# A nanobody against a helical face of CutA

This site on the divalent-cation tolerance protein CutA, from Hyphomicrobiales, mixes acidic and basic side chains with exposed hydrophobic ones. A binder must cover the nonpolar surface while finding partners for the charges it shields from water. Every structure and binding effect described here is computed, with nothing measured.

Target sequence: MELMQDESPDRLVCVQVTYADAKLARAVAKEIVEKRLAACVHQVRISSTYVWEGKVEEEAEHLLTAKTTMLRARDLETFIRANHPYDEPEFLVLPADAASEGYAKWVRESVA

Starting nanobody (VHH): QVQLVESGGGLVQVGGSLRLSCVVSGSTLDKVVLGWYRQAPGKRREMVADITNDYPPLYAGSVKGRFTISRDNAKKTSYLQMNNVKPEDTGVYYCRLLSFYEYWGQGTQVTVSS

This is the structural model for those sequences.
């Protein structure tokens, strides 16, 4: 188990972003990996509940979780903002406190 | 057409200081990732420093505390202040800009002499 430093460029992070359209989410996930912006992208169908204009809304969406580094998450944000249907897409960076050494090595090498 | 032009490289003594500049044409700096990378002979190009508008700078461990990346958006310029330089800092330094596309400068040589 590798413990990770804050602010390290090679610290592992998960990046979460959502899309309403399943086919777009899938295409984006493929391009993220092809551009070496993440080692892996998980896609999960989700149900979102939130308040919009004073009312509780429910909506089906597609969540992408990308496994990458702190450094490449900045590149990934730039890519997502240039291609996302929303002006302010959900984009959340979740730094890892620890990861297995082999997995961390693989992620770093995949996005180098 | 986006172009990046580095300057400020040269010979510097161990423990000395040098400031690199990268002038960007054909793009604003508002929503880009700016970086400095370096390559020593026989080695891979490695990240040195990275800066955006929204986040604190990131540094390679080997330069943290000695190098500072900054930018002047009005002058469309990225800077790398190199202090307390070491022999292992010798290499060609490249400016990087990422927008939708990735752009690189031609590089500027930094040579640290004893």
């Amino acid at each position: 188990m590798e413990l990770m430093q804050d602010e390290s460029p090679d610290r592992l992070v998960c990046v979460q972003v959502t899309y309403a359209d399943a086919k777009l989410a899938r295409a984006v996930a493929k391009e993220i990996v092809e551009k070496r912006l993440a080692a892996c992208v998980h896609q999960v169908r989700i149900s979102s509940t939130y308040v919009w204009e004073g009312k509780v809304e429910e909506e089906a969406e597609h969540l992408l979780t990308a496994k990458t580094t702190m450094l490449r998450a900045r590149d990934l944000e730039t890519f997502i903002r240039a291609n996302h249907p929303y002006d302010e897409p959900e984009f959340l960076v979740l730094p890892a406190d620890a990861a297995s050494e082999g997995y961390a090595k693989w992620v770093r090498e995949s996005v180098a | 057409q986006v172009q990046l032009v580095e300057s400020g490289g040269g010979l510097v003594q161990v423990g000395g200081s040098l400031r690199l500049s990268c002038v960007v044409s054909g793009s604003t700096l508002d929503k880009v990732v700016l970086g400095w990378y370096r390559q020593a002979p026989g080695k891979r190009r490695e990240m040195v420093a990275d800066i955006t508008n929204d986040y604190p700078p990131l540094y390679a461990g080997s330069v943290k505390g000695r190098f500072t990346i900054s930018r002047d958006n009005a002058k469309k310029t990225s800077y790398l202040q190199m202090n307390n330089v070491k022999p292992e800092d010798t290499g060609v330094y490249y400016c990087r800009l990422l927008s939708f596309y990735e752009y690189w400068g031609q590089g500027t040589q930094v040579t640290v002499s004893s």

Numbering is sequential along each chain and follows no antibody scheme. All substitutions are in the binder, and each trial is compared with the parent sequence, the best design at that point.

## CDR2 and CDR3 along the target helix

Trial 1 combines L58N and L98I. Binder L58 rests against target E7, P9, M70, L71 and R74, and binder L98 against target D75. Binding-wise, the variant is predicted to be greatly impaired, and it is dropped. No reliable pose emerges. Losing the nonpolar leucine at 58 may be responsible, though L98I could contribute.

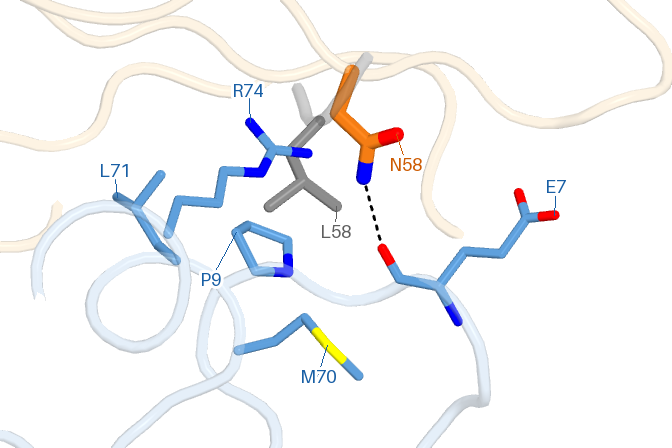
L58N beside target E7, P9, M70, L71 and R74, with the old side chain gray, the new one orange and target residues blue. Here and below, any dashes link polar atoms that lie close in one sampled model; some don't hold up in repeat predictions, and the text doesn't count them.

Trial 2 replaces the same leucines with acids, L58D and L98E. Compared with the parent sequence, the pair produces much looser predicted binding and is discarded. The binder's placement is uncertain, but carboxylates would plausibly be repelled near target E7 and D75.

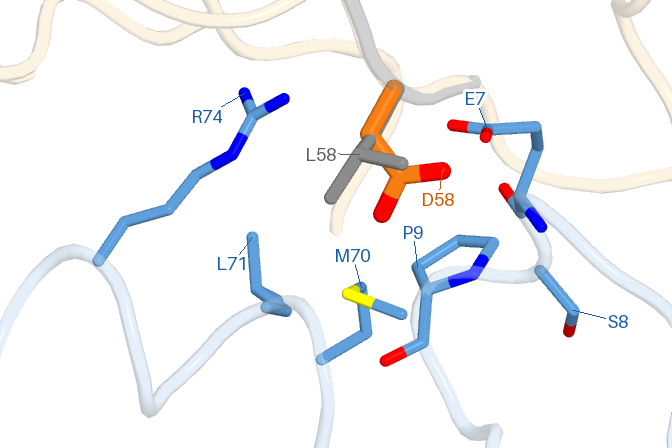
L58D laid onto the earlier design's pose, near target E7, P9, M70, L71 and R74.

Trial 3 makes Y55F, where the tyrosine lies against target R74 and hydrogen-bonds to target E77. The Y55F form is predicted to grip the target more tightly and becomes the parent sequence. The phenylalanine covers target R74, E77 and V93. Binder D50 adds packing against target R74, while binder D54 meets target E77 and forms a salt bridge with target R81. Broader packing apparently outweighs the lost hydrogen bond.

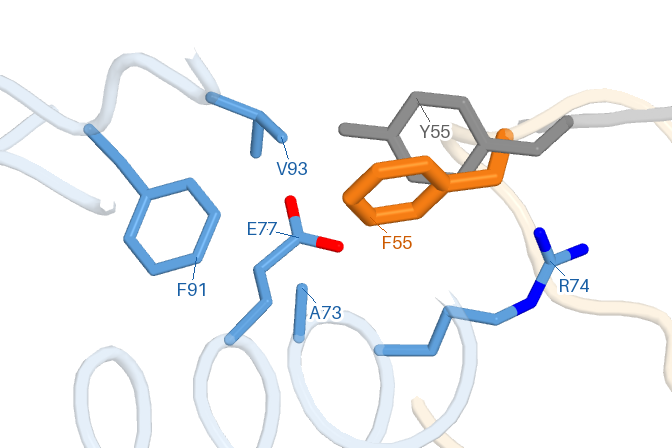
Y55F among target A73, R74, E77, F91 and V93.

Trial 4 pairs L98F with F100L. Binder L98 contacts target D75, while binder F100 now only grazes target A82. The variant gains predicted affinity, and both substitutions are kept. Binder F98 reaches target L37, D75 and F79. Binder L100 sits against target F79 and A82, with a backbone hydrogen bond to target K35, and binder Y37 regains a hydrogen bond to target R72. Together, the substitutions probably fit this hydrophobic patch better.

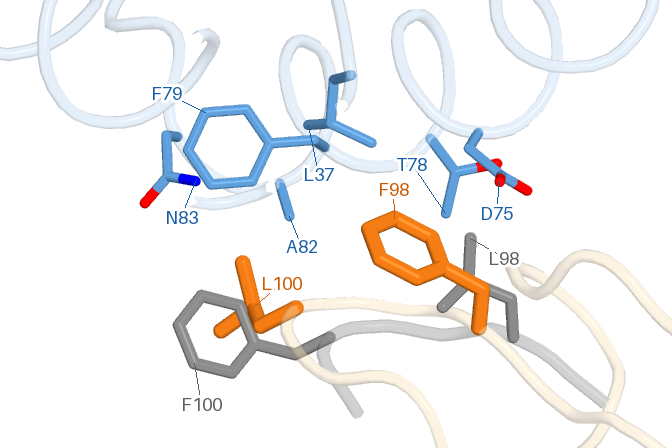
L98F and F100L with target L37, D75, T78, F79, A82 and N83.

Trial 5 introduces L58Y and R96K. Binder L58 contacts target M70, L71 and R74, and binder R96 forms a salt bridge with target D75 close to target R72. Relative to the parent sequence, the pair greatly weakens the modelled association and is set aside. No dependable structure shows whether tyrosine crowds its site or lysine pairs less well with the acid.

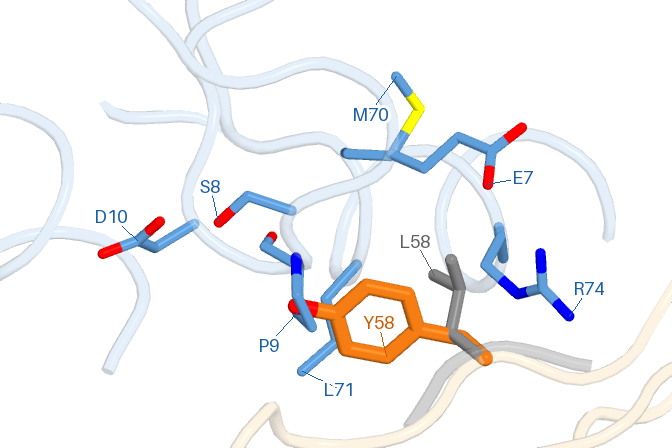
L58Y laid onto the earlier design's pose, near target E7, P9, M70, L71 and R74.

## Polar contacts around target T78 and K35

Trial 6 makes T52I and Y101E. Binder T52 lies against target R74, and binder Y101 brushes target K35. These substitutions leave a weaker predicted binder and are dropped. The isoleucine keeps the contact with target R74, and the glutamate gains a salt bridge to target K35, so the contacts do not explain the loss.

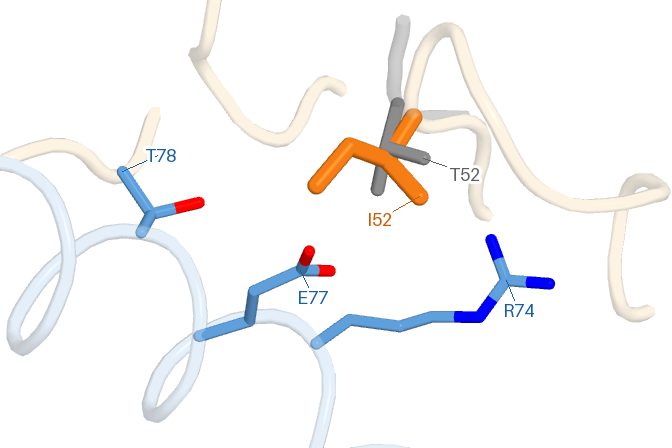
T52I beside target R74, E77 and T78.

Trial 7 combines V33N and Y101N, replacing a valine that rests on target R74 and the tyrosine that brushes target K35. Predicted binding is improved, and the variant becomes the parent sequence. Binder N33 hydrogen-bonds to target D75, T78 and the backbone of R74, while binder N101 hydrogen-bonds to target K35. Short amides seem to suit these polar surroundings, although neither is tested alone.

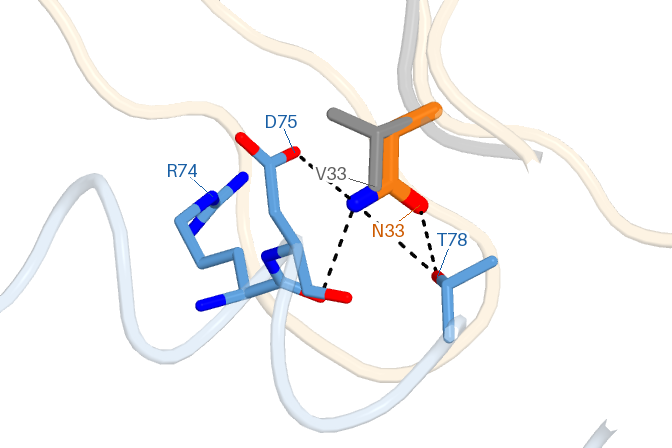
V33N beside target R74, D75 and T78.

## The loops around target R74 and E77

Trial 8 makes N53R, F55W and P57D. Binder N53 has no persistent contact, F55 covers target R74, E77 and V93, and binder P57 skims target R74. Compared with the parent sequence, the set produces tighter predicted binding and is carried forward. The tryptophan keeps the ring's contacts, adds target A73 and hydrogen-bonds to target E77. Binder R53 and D57 gain no contacts, and binder D54 loses its packing against target E77 and its salt bridge to target R81. An indole offering both surface and a hydrogen-bond donor is a plausible explanation, but its contribution is not isolated.

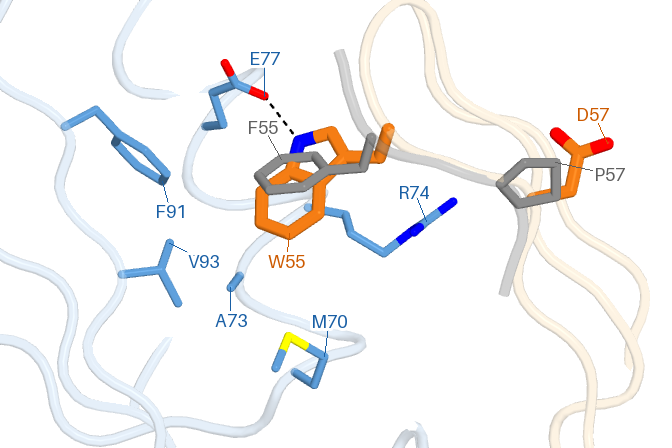
F55W and P57D with target M70, A73, R74, E77, F91 and V93.

Trial 9 pairs I51P with S99A. Binder I51 has marginal contact with target R74, as binder S99 does with target T78 and F79. This form is predicted to grip far less tightly and is discarded. The proline has no lasting target contact, and the alanine remains as peripheral as the serine. Contacts explain little here, though proline may distort the backbone between binder D50 and T52.

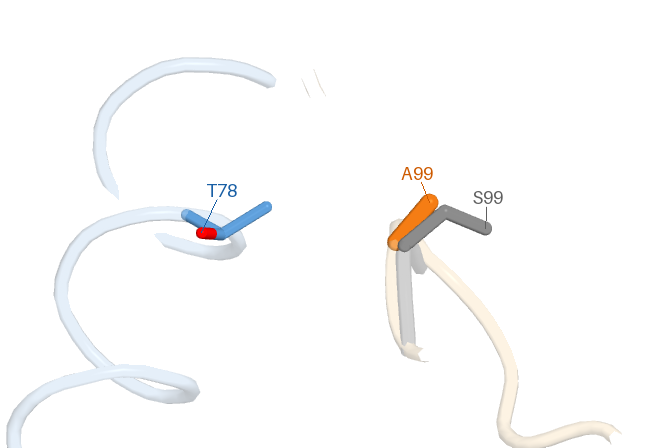
S99A next to target T78.

Trial 10 introduces N33T and N101T. The first asparagine hydrogen-bonds to target R74, D75 and T78, the second to target K35. The variant loses predicted affinity, so both asparagines stay. Binder T33 retains only the bond to target T78, and binder T101 scarcely reaches target K35. Threonine probably cannot reproduce the geometry of the amides.

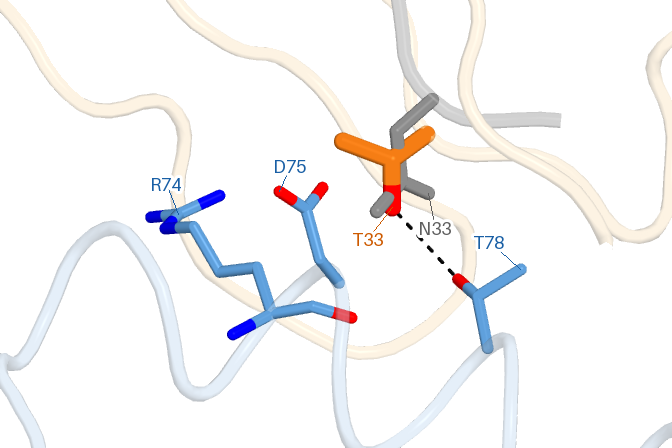
N33T with target R74, D75 and T78.

Trial 11 makes W55L alone, replacing the ring that spans target A73, R74, E77 and V93. Relative to the parent sequence, W55L weakens the computed association, and tryptophan is retained. Leucine contacts only target R74 and cannot hydrogen-bond through its side chain. This suggests that hydrophobicity is insufficient without the reach of an aromatic ring.

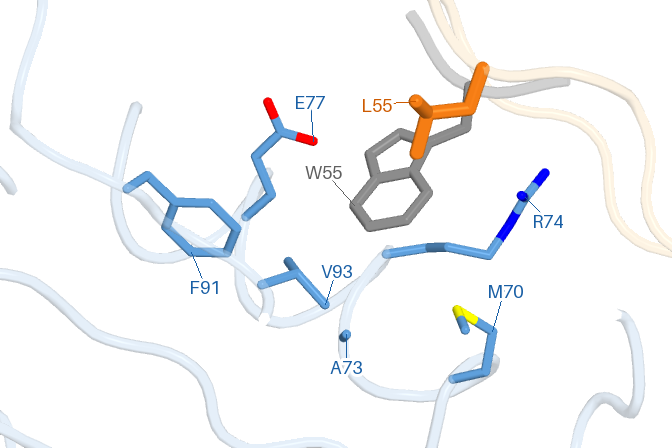
W55L among target M70, A73, R74, E77, F91 and V93.

Trial 12 combines N33Q and T52V, changing the asparagine bonded to target R74, D75 and T78 and the threonine against target R74. The pair leaves a much weaker predicted binder and is dropped. Glutamine packs against target R74 and D75 and hydrogen-bonds to target D75 and T78, but its backbone partner shifts from R74 to D75. Valine still meets target R74. These contacts hardly explain so large a loss. The longer amide may be strained, or the threonine hydroxyl, also removed in trial 6, may matter.

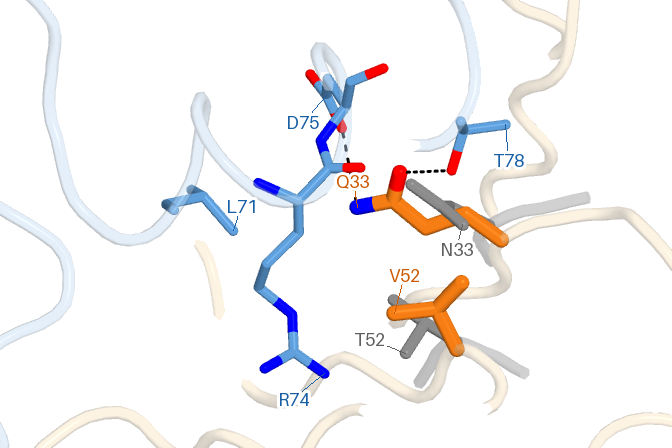
N33Q and T52V with target L71, R74, D75 and T78.

## The central helix and its flanking patches

Trial 13 makes I51V, L58V and F98P. Binder I51 grazes target R74, binder L58 covers target P9, L71 and R74, and binder F98 covers target L37, D75, T78 and F79. Predicted binding is severely impaired, and the parent sequence stands. No trustworthy pose results. Shrinking both packing side chains may be costly, and proline could also reshape CDR3.

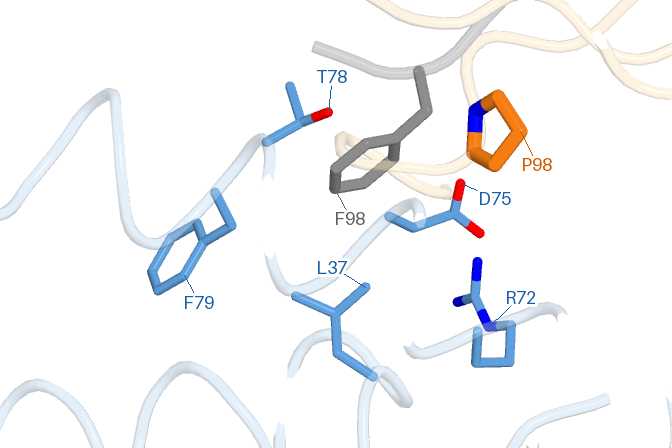
F98P with target L37, R72, D75, T78 and F79.

Trial 14 introduces N33Y, I51Q and F98I. It alters the amide bonded to the target helix, the isoleucine bordering target R74 and the ring against target L37 and F79. Compared with the parent sequence, the set produces far looser predicted binding and is discarded. New contacts cannot be assigned reliably. Tyrosine may be too bulky for the asparagine's site, but any of the three could contribute.

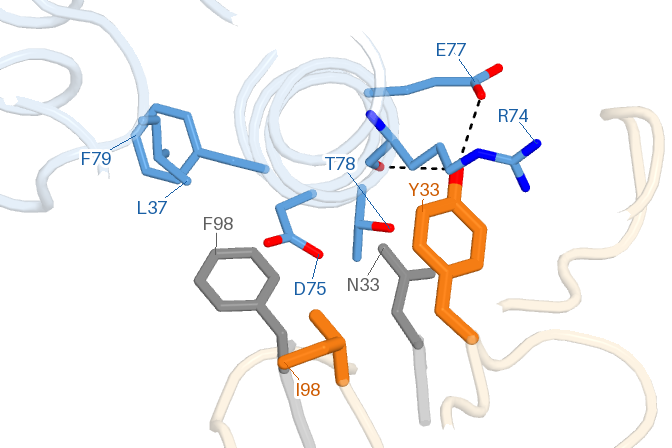
N33Y and F98I with target L37, R74, D75, E77, T78 and F79.

Trial 15 makes N33K, R53H and W55K. Binder N33 and W55 both engage target R74 and its neighbours, while binder R53 has no stable partner. This form is predicted to grip much less tightly and is dropped. Its pose is unresolved. The lysines plausibly sacrifice amide bonding and ring packing while bringing positive charge near target R74.

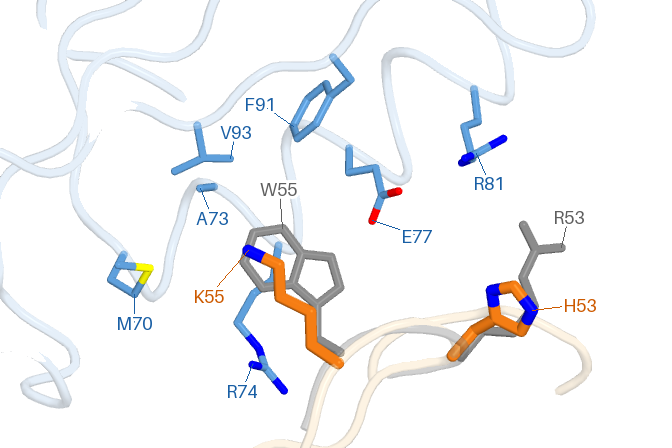
W55K and R53H laid onto the earlier design's pose, near target A73, R74, E77, R81 and V93.

Trial 16 combines D57N, L58N and Y59H. Binder L58 rests against target P9, L71 and R74, while binder D57 and Y59 lightly touch target R74 and P9, respectively. The variant suffers a large loss of predicted affinity and is set aside. It has no well-defined placement. As in trial 1, a polar residue at 58 is a possible but unisolated cause.

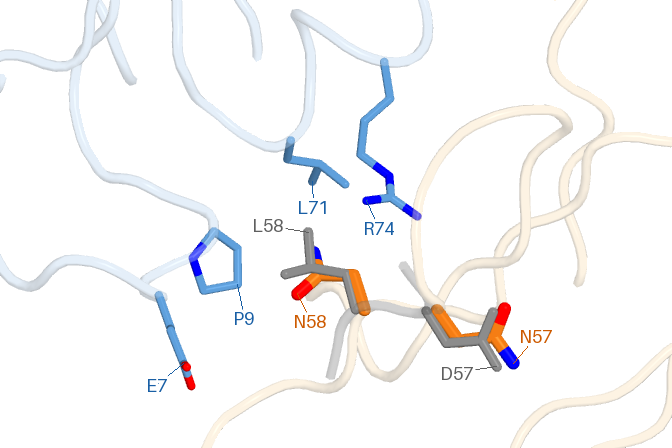
L58N and D57N laid onto the earlier design's pose, near target E7, P9, L71 and R74.

## The whole interface

The best design comes from trial 8 and is predicted to bind far better than the start. It carries V33N, N53R, Y55W, P57D, L98F, F100L and Y101N.

Final sequence: QVQLVESGGGLVQVGGSLRLSCVVSGSTLDKVNLGWYRQAPGKRREMVADITRDWPDLYAGSVKGRFTISRDNAKKTSYLQMNNVKPEDTGVYYCRLFSLNEYWGQGTQVTVSS

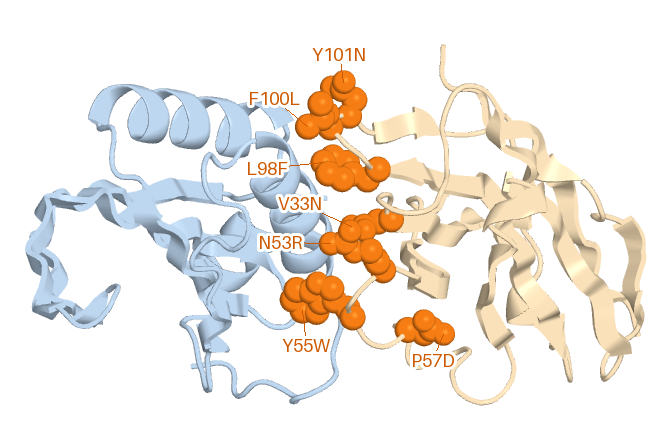
The final complex, with the target pale blue, the binder pale orange and side chains that differ from the start as orange spheres.

The confidently modelled interface centres on target R74, which forms a salt bridge with binder D50 and is surrounded by binder N33, T52, W55, P56 and L58. Binder Y37, K64 and R96 supply polar partners for target R72, E7 and D75, respectively.

The predictions favor an aromatic ring at binder position 55, the only position changed alone, with tryptophan in the best design. On evidence from combined substitutions, they also favor leucine at 58 against target P9 and L71, phenylalanine at 98 with leucine at 100 around target F79, asparagines at 33 and 101 for hydrogen bonding, and threonine at 52.

They disfavor every tested variant that replaces binder L58 or N33, along with those carrying proline at 51 or 98, a purely aliphatic residue at 52, or leucine or lysine at 55. An added salt bridge does not guarantee better predicted binding. The favored designs place short, neutral amides at the polar sites and closely fitted hydrophobic side chains on either side of the helix.